# Nanobody replacements against a Dysgonomonas lipocalin-like protein

The target was a lipocalin-like domain-containing protein from Dysgonomonas.

Target sequence: MKHLSCVLLVVLVISCSSDNENEPEYIDNSLLWGSWYRKDTSVDSTVYIFKTDLCTSEYWETWPTTSKVDSYSWTYKLTKDNIILNDKHERPYKLAGNKLSVFENKSTWIEYTKVE

Starting nanobody: QVQLVESGGGLVQAGGSLRLSCAASGRTDDVFGVGWFRQAPGKEREIVGAILLENGHTYYADSVRGRVTISRDYAQNTVYLQMNSLKPEDTAVYYCAALESWTARALRKEGGYDYWGQGTQVTVSS

The two are predicted to dock like this:
């Protein structure tokens, strides 16, 4: 079974080619990797955390003490113009230096700053 | 352009149960979540709970702790609010609302919701 598992793993790696013409043209997402911050009001803030293929949204309250109140994660991929969440939800984005802007609800650009 | 219609409201005795439905139509492809809100006479509208549609994550307000469940029927594009052990203070107009933002903040806040139903009355008699 272990030899079959190793062979299956190699075959799966080879079979993971991106020759599907019905897929969007995905691009390298490494410029997004890390944490991005926005102070939403005087008492709360939002953090995005992008890893290789997972985006996490965190909600923080900063009054009376700073604490993470909630978080959710989605898979993500990038195209030239969009973040694709859960292989379905497209949202326009812009990267410029340490600023990430996202069209979160199809009506408003929201800007986040890279956390160093 | 999302339309939301609540149904299932009515009169129920204290201790009883009720299931509300939120049917969504229109351009629902970009709806990330559905929230349930309520407004009692003379009070501010408050969140009851919410569900993220793609991953099933739910949030519930402390005021309904342990007494409600939010679920979705993917085939019928409908979200449910199951309410149990109903109390007279649960009397309110109940609204469903649709969320396009994926932030954890938006899910919990009335201001994060983009589309609203007209509401359905729930009355709990003692």
């Amino acid at each position: 079974m272990k030899h079959l598992s190793c062979v299956l793993l190699v075959v799966l790696v080879i079979s993971c080619s991106s020759d599907n013409e019905n897929e969007p043209e995905y691009i390298d997402n490494s410029l997004l990797w890390g944490s991005w911050y926005r102070k939403d009001t005087s008492v709360d803030s939002t953090v995005y955390i992008f890893k290789t293929d997972l985006c996490t949204s965190e909600y923080w309250e900063t009054w009376p003490t700073t604490s993470k109140v909630d978080s959710y994660s989605w898979t993500y991929k990038l195209t030239k113009d969009n973040i694709i969440l859960n292989d379905k939800h497209e949202r326009p984005y812009k990267l410029a230096g340490n600023k990430l802007s996202v069209f979160e609800n199809k009506s408003t650009w929201i800007e986040y700053t890279k956390v160093e | 352009q999302v339309q939301l219609v609540e149904s299932g409201g009515g009169l129920v005795q204290a201790g009883g149960s009720l299931r509300l439905s939120c049917a969504a139509s229109g351009r629902t492809d970009d709806v990330f979540g559905v929230g349930w809100f309520r407004q009692a006479p003379g009070k501010e509208r408050e969140i009851v709970g919410a569900i993220l549609l793609e991953n099933g994550h739910t949030y519930y307000a402390d005021s309904v702790r342990g007494r409600v469940t939010i679920s979705r029927d993917y085939a019928q594009n409908t979200v449910y609010l199951q309410m149990n052990s109903l109390k007279p203070e649960d009397t309110a107009v109940y609204y469903c609302a649709a969320l396009e933002s994926w932030t954890a903040r938006a899910l919990r806040k009335e201001g994060g919701y983009d589309y609203w139903g007209q509401g359905t009355q729930v009355t709990v008699s003692s």

Every structure and binding outcome described here was predicted by computation rather than measured.

## 1. p.Asp30Gly + p.His57Gly

The first candidate, p.Asp30Gly + p.His57Gly (numbered sequentially along the chain), weakened the modelled interaction. In CDR1, Asp30 had made a salt bridge and a backbone hydrogen bond to target Arg91, while His57 in CDR2 had rested against target Tyr72. The glycines removed both side chains and may have loosened the loops, but no reliable complex emerged, and their effects could not be separated.

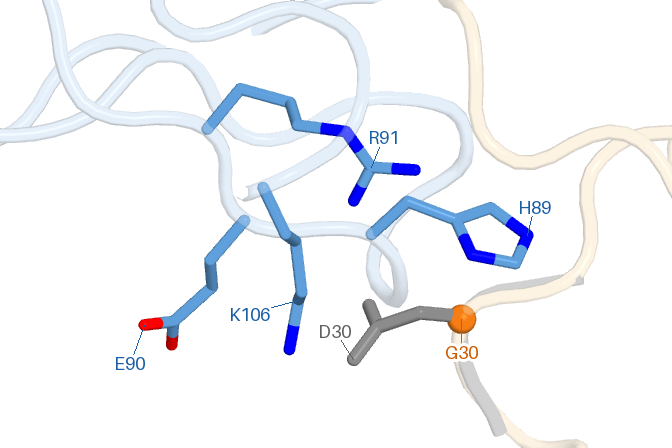
Replacement p.Asp30Gly, overlaid on the parent's pose near target His89, Glu90 and Arg91, with the old side chain gray, the new residue orange and target residues blue. Each close-up shows one of several predicted models, with close polar atoms joined by dashes; only those that persist from model to model count as bonds in the text.

## 2. p.Thr103Trp

With p.Thr103Trp in CDR3, the modelled interaction got weaker. Thr103 had sat against target Tyr48 and Glu104. The candidate could not be placed with confidence, though an indole was plausibly too bulky for that space.

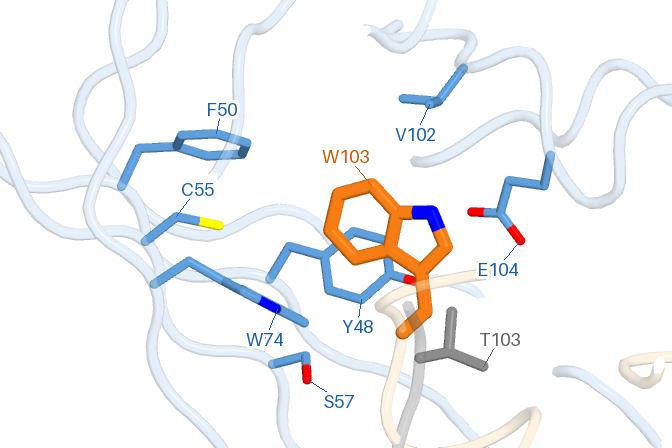
Replacement p.Thr103Trp among target Tyr48, Trp74 and Glu104.

## 3. p.Trp102Phe + p.Thr103Pro

Combining p.Trp102Phe + p.Thr103Pro in CDR3 gave a weaker modelled interaction. Phe102 kept the tryptophan's contacts with target Tyr48, Leu85, Arg91 and Val102 but lost Trp74, which Pro103 now touched in place of target Tyr48 and Glu104. Binder Arg105 exchanged target Asp44 for Glu104, and binder Asp30 lost its backbone bond to target Arg91. Proline may have distorted the loop, although this pair could not establish that.

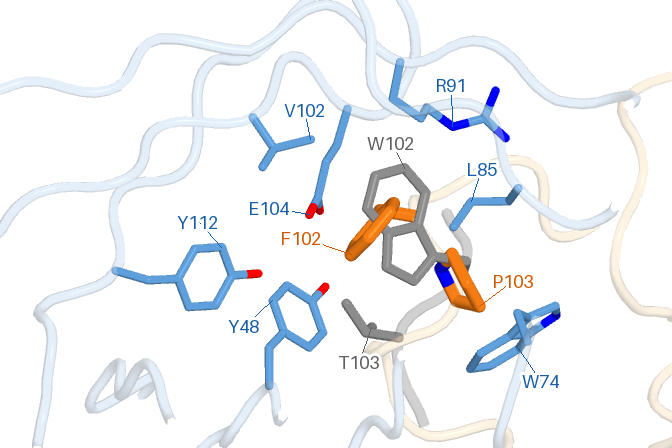
Replacements p.Trp102Phe + p.Thr103Pro with target Tyr48, Trp74, Leu85 and Glu104.

## 4. p.Lys109Arg

The modelled interaction weakened with p.Lys109Arg in CDR3. Lysine had hydrogen-bonded to target Tyr59, whereas arginine found no lasting partner, and the backbone bond from binder Asp30 to target Arg91 disappeared. Since the charge was conserved, lysine's reach or shape probably mattered.

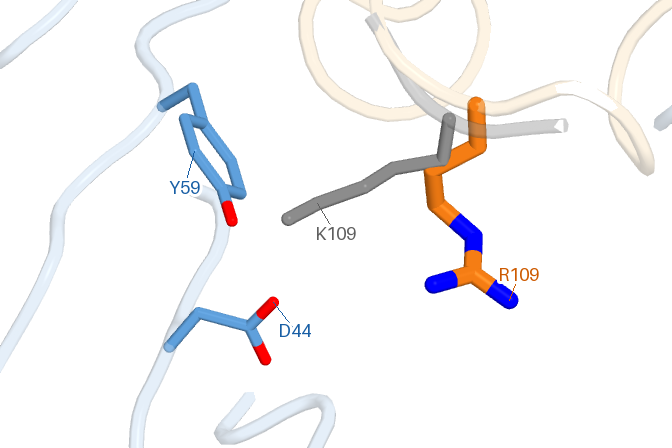
Replacement p.Lys109Arg beside target Asp44 and Tyr59.

## 5. p.Arg105Gln

The CDR3 replacement p.Arg105Gln left the modelled interaction weaker than the parent's. Arg105 had lain against target Tyr59 and formed salt bridges with target Asp40 and Asp44. A shorter, neutral amide presumably served that acidic patch poorly, but the candidate's pose was too uncertain to confirm it.

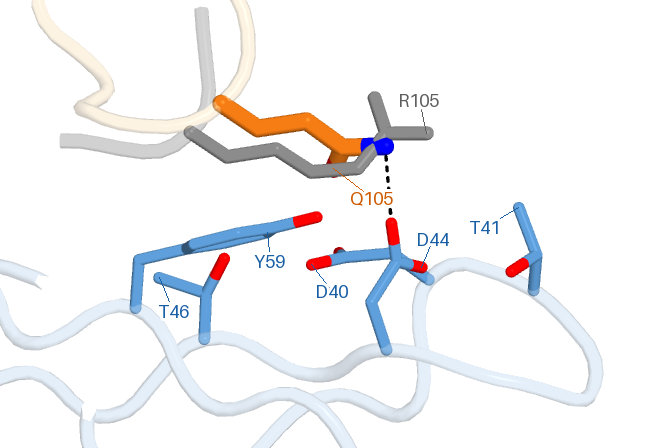
Replacement p.Arg105Gln near target Asp40, Asp44 and Tyr59.

## 6. p.Glu54Trp

In CDR2, p.Glu54Trp weakened the modelled interaction, so the starting design remained the parent. Glu54 had paired with target Lys88, a salt bridge unavailable to tryptophan. Without a dependable pose, lost charge could not be distinguished from added bulk.

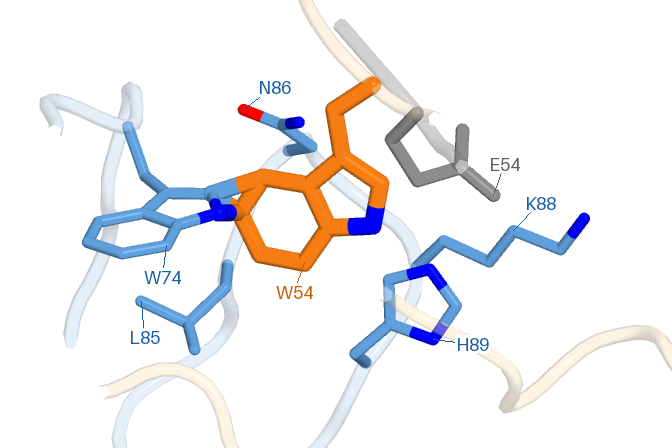
Replacement p.Glu54Trp beside target Trp74, Asn86, Lys88 and His89.

## 7. p.Asp29Leu

With p.Asp29Leu in CDR1, the modelled interaction got stronger, and this candidate became the parent. Asp29 had made a backbone hydrogen bond to target His89. Leucine had no persistent target contact, and binder Trp102 stopped touching target Arg91, so the contacts did not explain the gain.

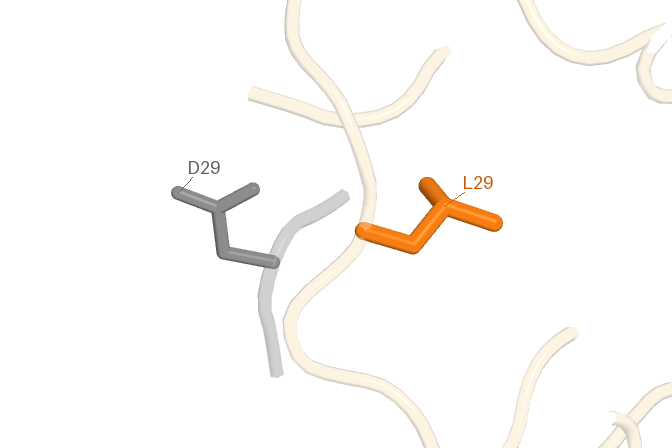
Replacement p.Asp29Leu, with no target residue near enough to be drawn.

## 8. p.Glu54Asp + p.Trp102Phe

Together, p.Glu54Asp + p.Trp102Phe strengthened the modelled interaction, and both were carried forward. In the parent, Glu54 had hydrogen-bonded to target Asn86 and His89 while pairing with Lys88. The shorter aspartate kept all of this and also nestled against His89.

Phe102 retained packing with target Tyr48, Trp74, Leu85 and Glu104. It gave up target Cys55 and hydrogen bonds to Tyr48 and Tyr72, but gained target Arg91, Val102 and a backbone bond to Trp74. Either smaller side chain may have fitted better; neither was tested alone.

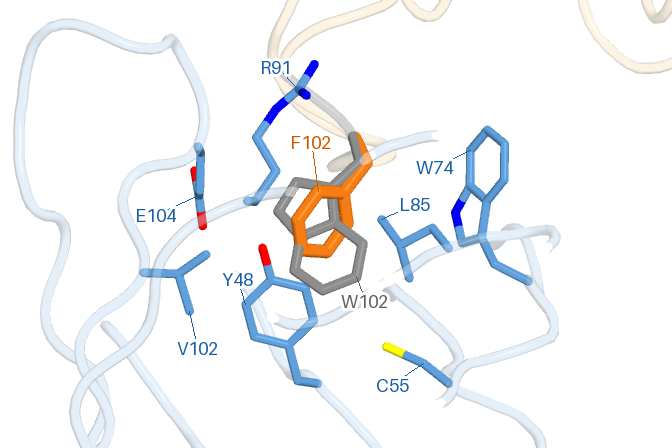
Replacement p.Trp102Phe among target Tyr48, Trp74, Leu85, Arg91 and Val102.

## 9. p.Thr103Ser

The modelled interaction became much stronger with p.Thr103Ser, making this candidate the parent. Threonine had leaned on target Thr46 and Tyr48; serine instead made a backbone hydrogen bond to target Tyr72. Binder Ser101 gained a main-chain bond with target Glu104, and target Lys106 left binder Asp30 to engage binder Glu100 and Asp114. Removing a methyl group apparently let CDR3 settle better against the target's strands.

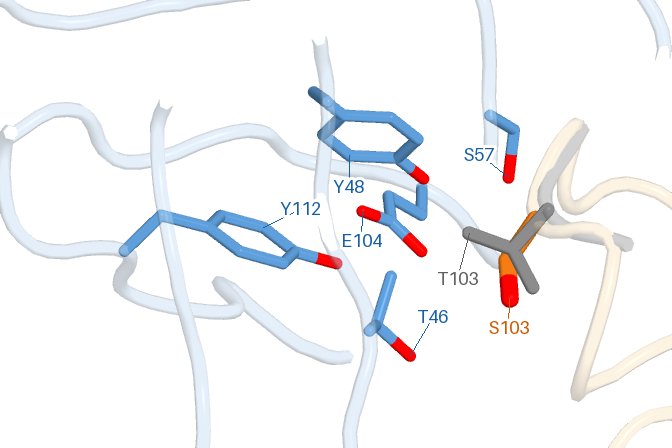
Replacement p.Thr103Ser near target Thr46, Tyr48, Ser57 and Glu104.

## 10. p.Ser101Gly

A much weaker modelled interaction followed p.Ser101Gly in CDR3. Ser101 had held target Glu104 through packing and through both main-chain and side-chain hydrogen bonds. No trustworthy pose was obtained, but glycine's missing hydroxyl and greater flexibility could have undone that arrangement.

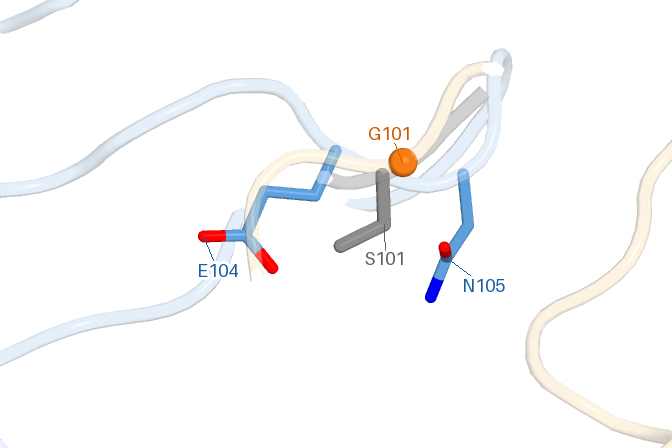
Replacement p.Ser101Gly beside target Glu104 and Asn105.

## 11. p.Asp54Ser

Back in CDR2, p.Asp54Ser made the modelled interaction weaker. Serine kept the hydrogen bond to target Asn86 but lost Lys88 and His89. Binder Asp30 also lost target His89 and its backbone bond to Arg91. New salt bridges from binder Asp30 and Glu100 apparently did not compensate.

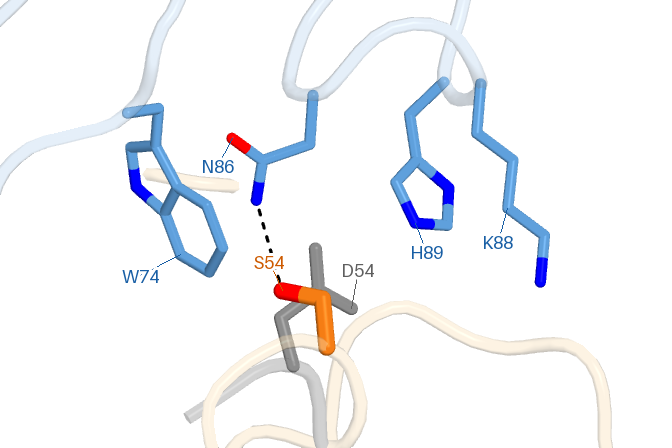
Replacement p.Asp54Ser with target Asn86, Lys88 and His89.

## 12. p.Asp54Asn

The modelled interaction also weakened with p.Asp54Asn. Although similar to aspartate in size, asparagine merely rested against target Trp74, abandoning Asn86, Lys88 and His89. Binder His57 lost target Tyr72, and binder Asp30 lost some of its hold on target His89 and Arg91. The carboxylate seemed necessary for this particular polar network.

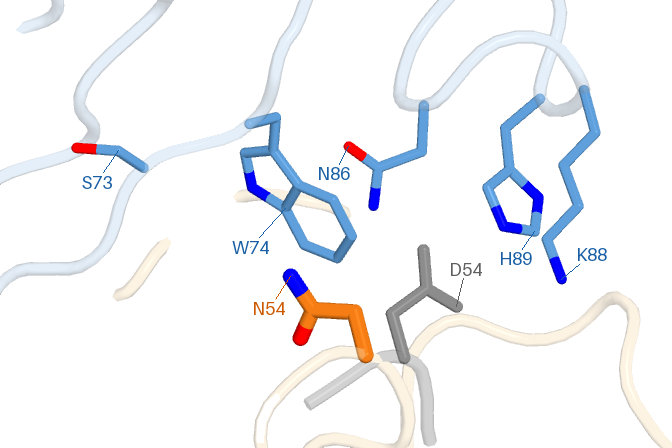
Replacement p.Asp54Asn near target Trp74, Asn86, Lys88 and His89.

## 13. p.Asp54Pro + p.Leu107Phe

The pair p.Asp54Pro + p.Leu107Phe left the modelled interaction essentially unchanged, and the parent was retained. Proline lost aspartate's polar network but, along with binder Asn55, lay against target Trp74. In CDR3, Phe107 touched target Tyr72 as leucine had, and Ala104 gained target Glu58 and Tyr59. Added packing may have offset the lost bonds, though each replacement's share remained unknown.

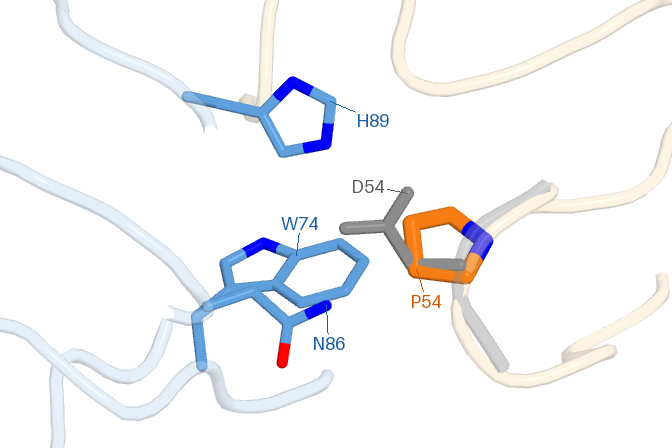
Replacement p.Asp54Pro near target Trp74, Asn86 and His89, with the parent overlaid on the candidate's pose.

## 14. p.Asp30Glu + p.Asp54Glu

Lengthening two acids through p.Asp30Glu + p.Asp54Glu weakened the modelled interaction. Their respective salt bridges to target Arg91 and Lys88 survived, and binder Leu29 gained a backbone bond to target His89. However, Glu30 lost target His89 and Glu90, while Glu54 lost target Asn86 and His89. The extra methylenes probably preserved charge pairing at the expense of hydrogen-bond geometry, at one position or both.

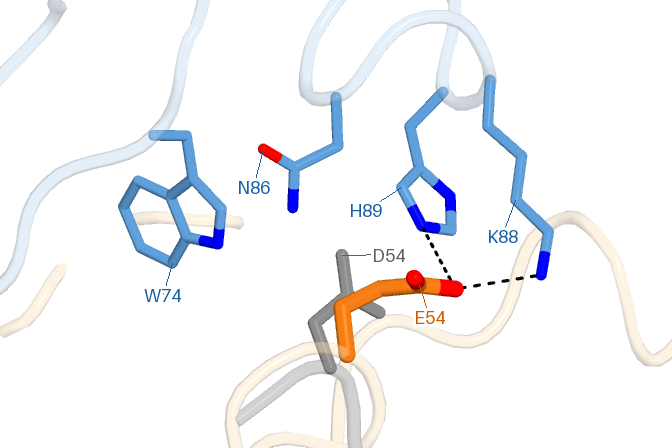
Replacement p.Asp54Glu beside target Asn86, Lys88 and His89.

## 15. p.Phe102Asp

With p.Phe102Asp, the modelled interaction got far weaker. Aspartate still touched target Trp74 and Leu85, hydrogen-bonded to Tyr48 and formed a salt bridge with Arg91. Yet the ring's packing against target Tyr48, Arg91 and Val102 was gone, and binder Asp30 lost target His89 and its backbone bond to Arg91. Burying a carboxylate in this largely hydrophobic site likely cost more than the new bonds repaid.

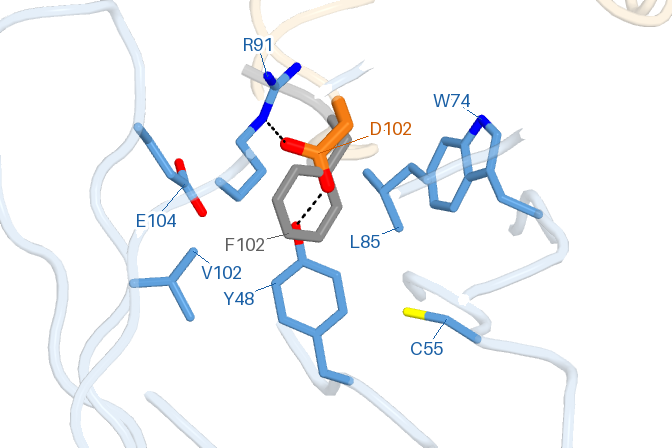
Replacement p.Phe102Asp among target Tyr48, Trp74, Leu85, Arg91 and Val102.

## The resulting design and the target's preferences

Candidate 9 was the best overall. It carried p.Asp29Leu + p.Glu54Asp + p.Trp102Phe + p.Thr103Ser, with a confidently predicted interface and a modelled interaction much stronger than the starting design's.

Final nanobody: QVQLVESGGGLVQAGGSLRLSCAASGRTLDVFGVGWFRQAPGKEREIVGAILLDNGHTYYADSVRGRVTISRDYAQNTVYLQMNSLKPEDTAVYYCAALESFSARALRKEGGYDYWGQGTQVTVSS

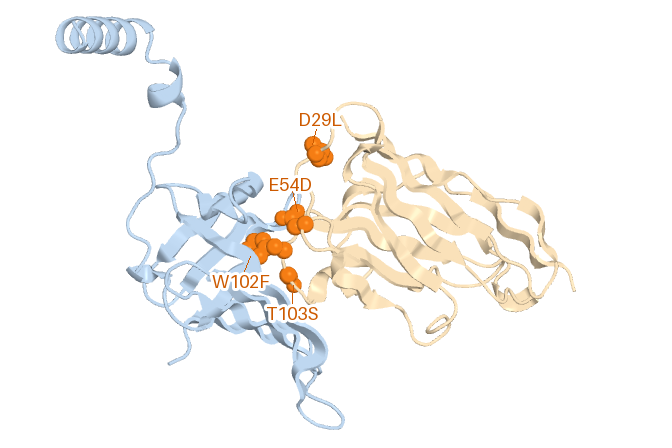
The final complex, with the target pale blue, the binder pale orange and side chains differing from the start as orange spheres.

The predictions favored a CDR3 with an aromatic ring at 102, set among target Tyr48, Trp74, Leu85, Arg91 and Val102, and flanked by serines: Ser101 to bond with target Glu104, and a small Ser103 whose backbone reached target Tyr72. Farther along, binder Arg105 and Arg108 supplied positive charge for target Asp40, Asp44 and Asp70, while binder Lys109 bonded to target Tyr59. Binder Leu52, His57, Ala104 and Leu107 surrounded target Tyr72, and binder Phe32 covered target Trp74 and Leu85.

At binder positions 30 and 54, the predictions favored short acids that paired with target Arg91 and Lys88 while hydrogen-bonding to their neighbors, although Pro54 together with Phe107 did about as well. Leucine was preferred to aspartate at binder position 29, for no evident reason. The models argued against an acid at 102, bulk at 103, glycine at 101, glutamine at 105, arginine at 109, and serine, asparagine or tryptophan at 54.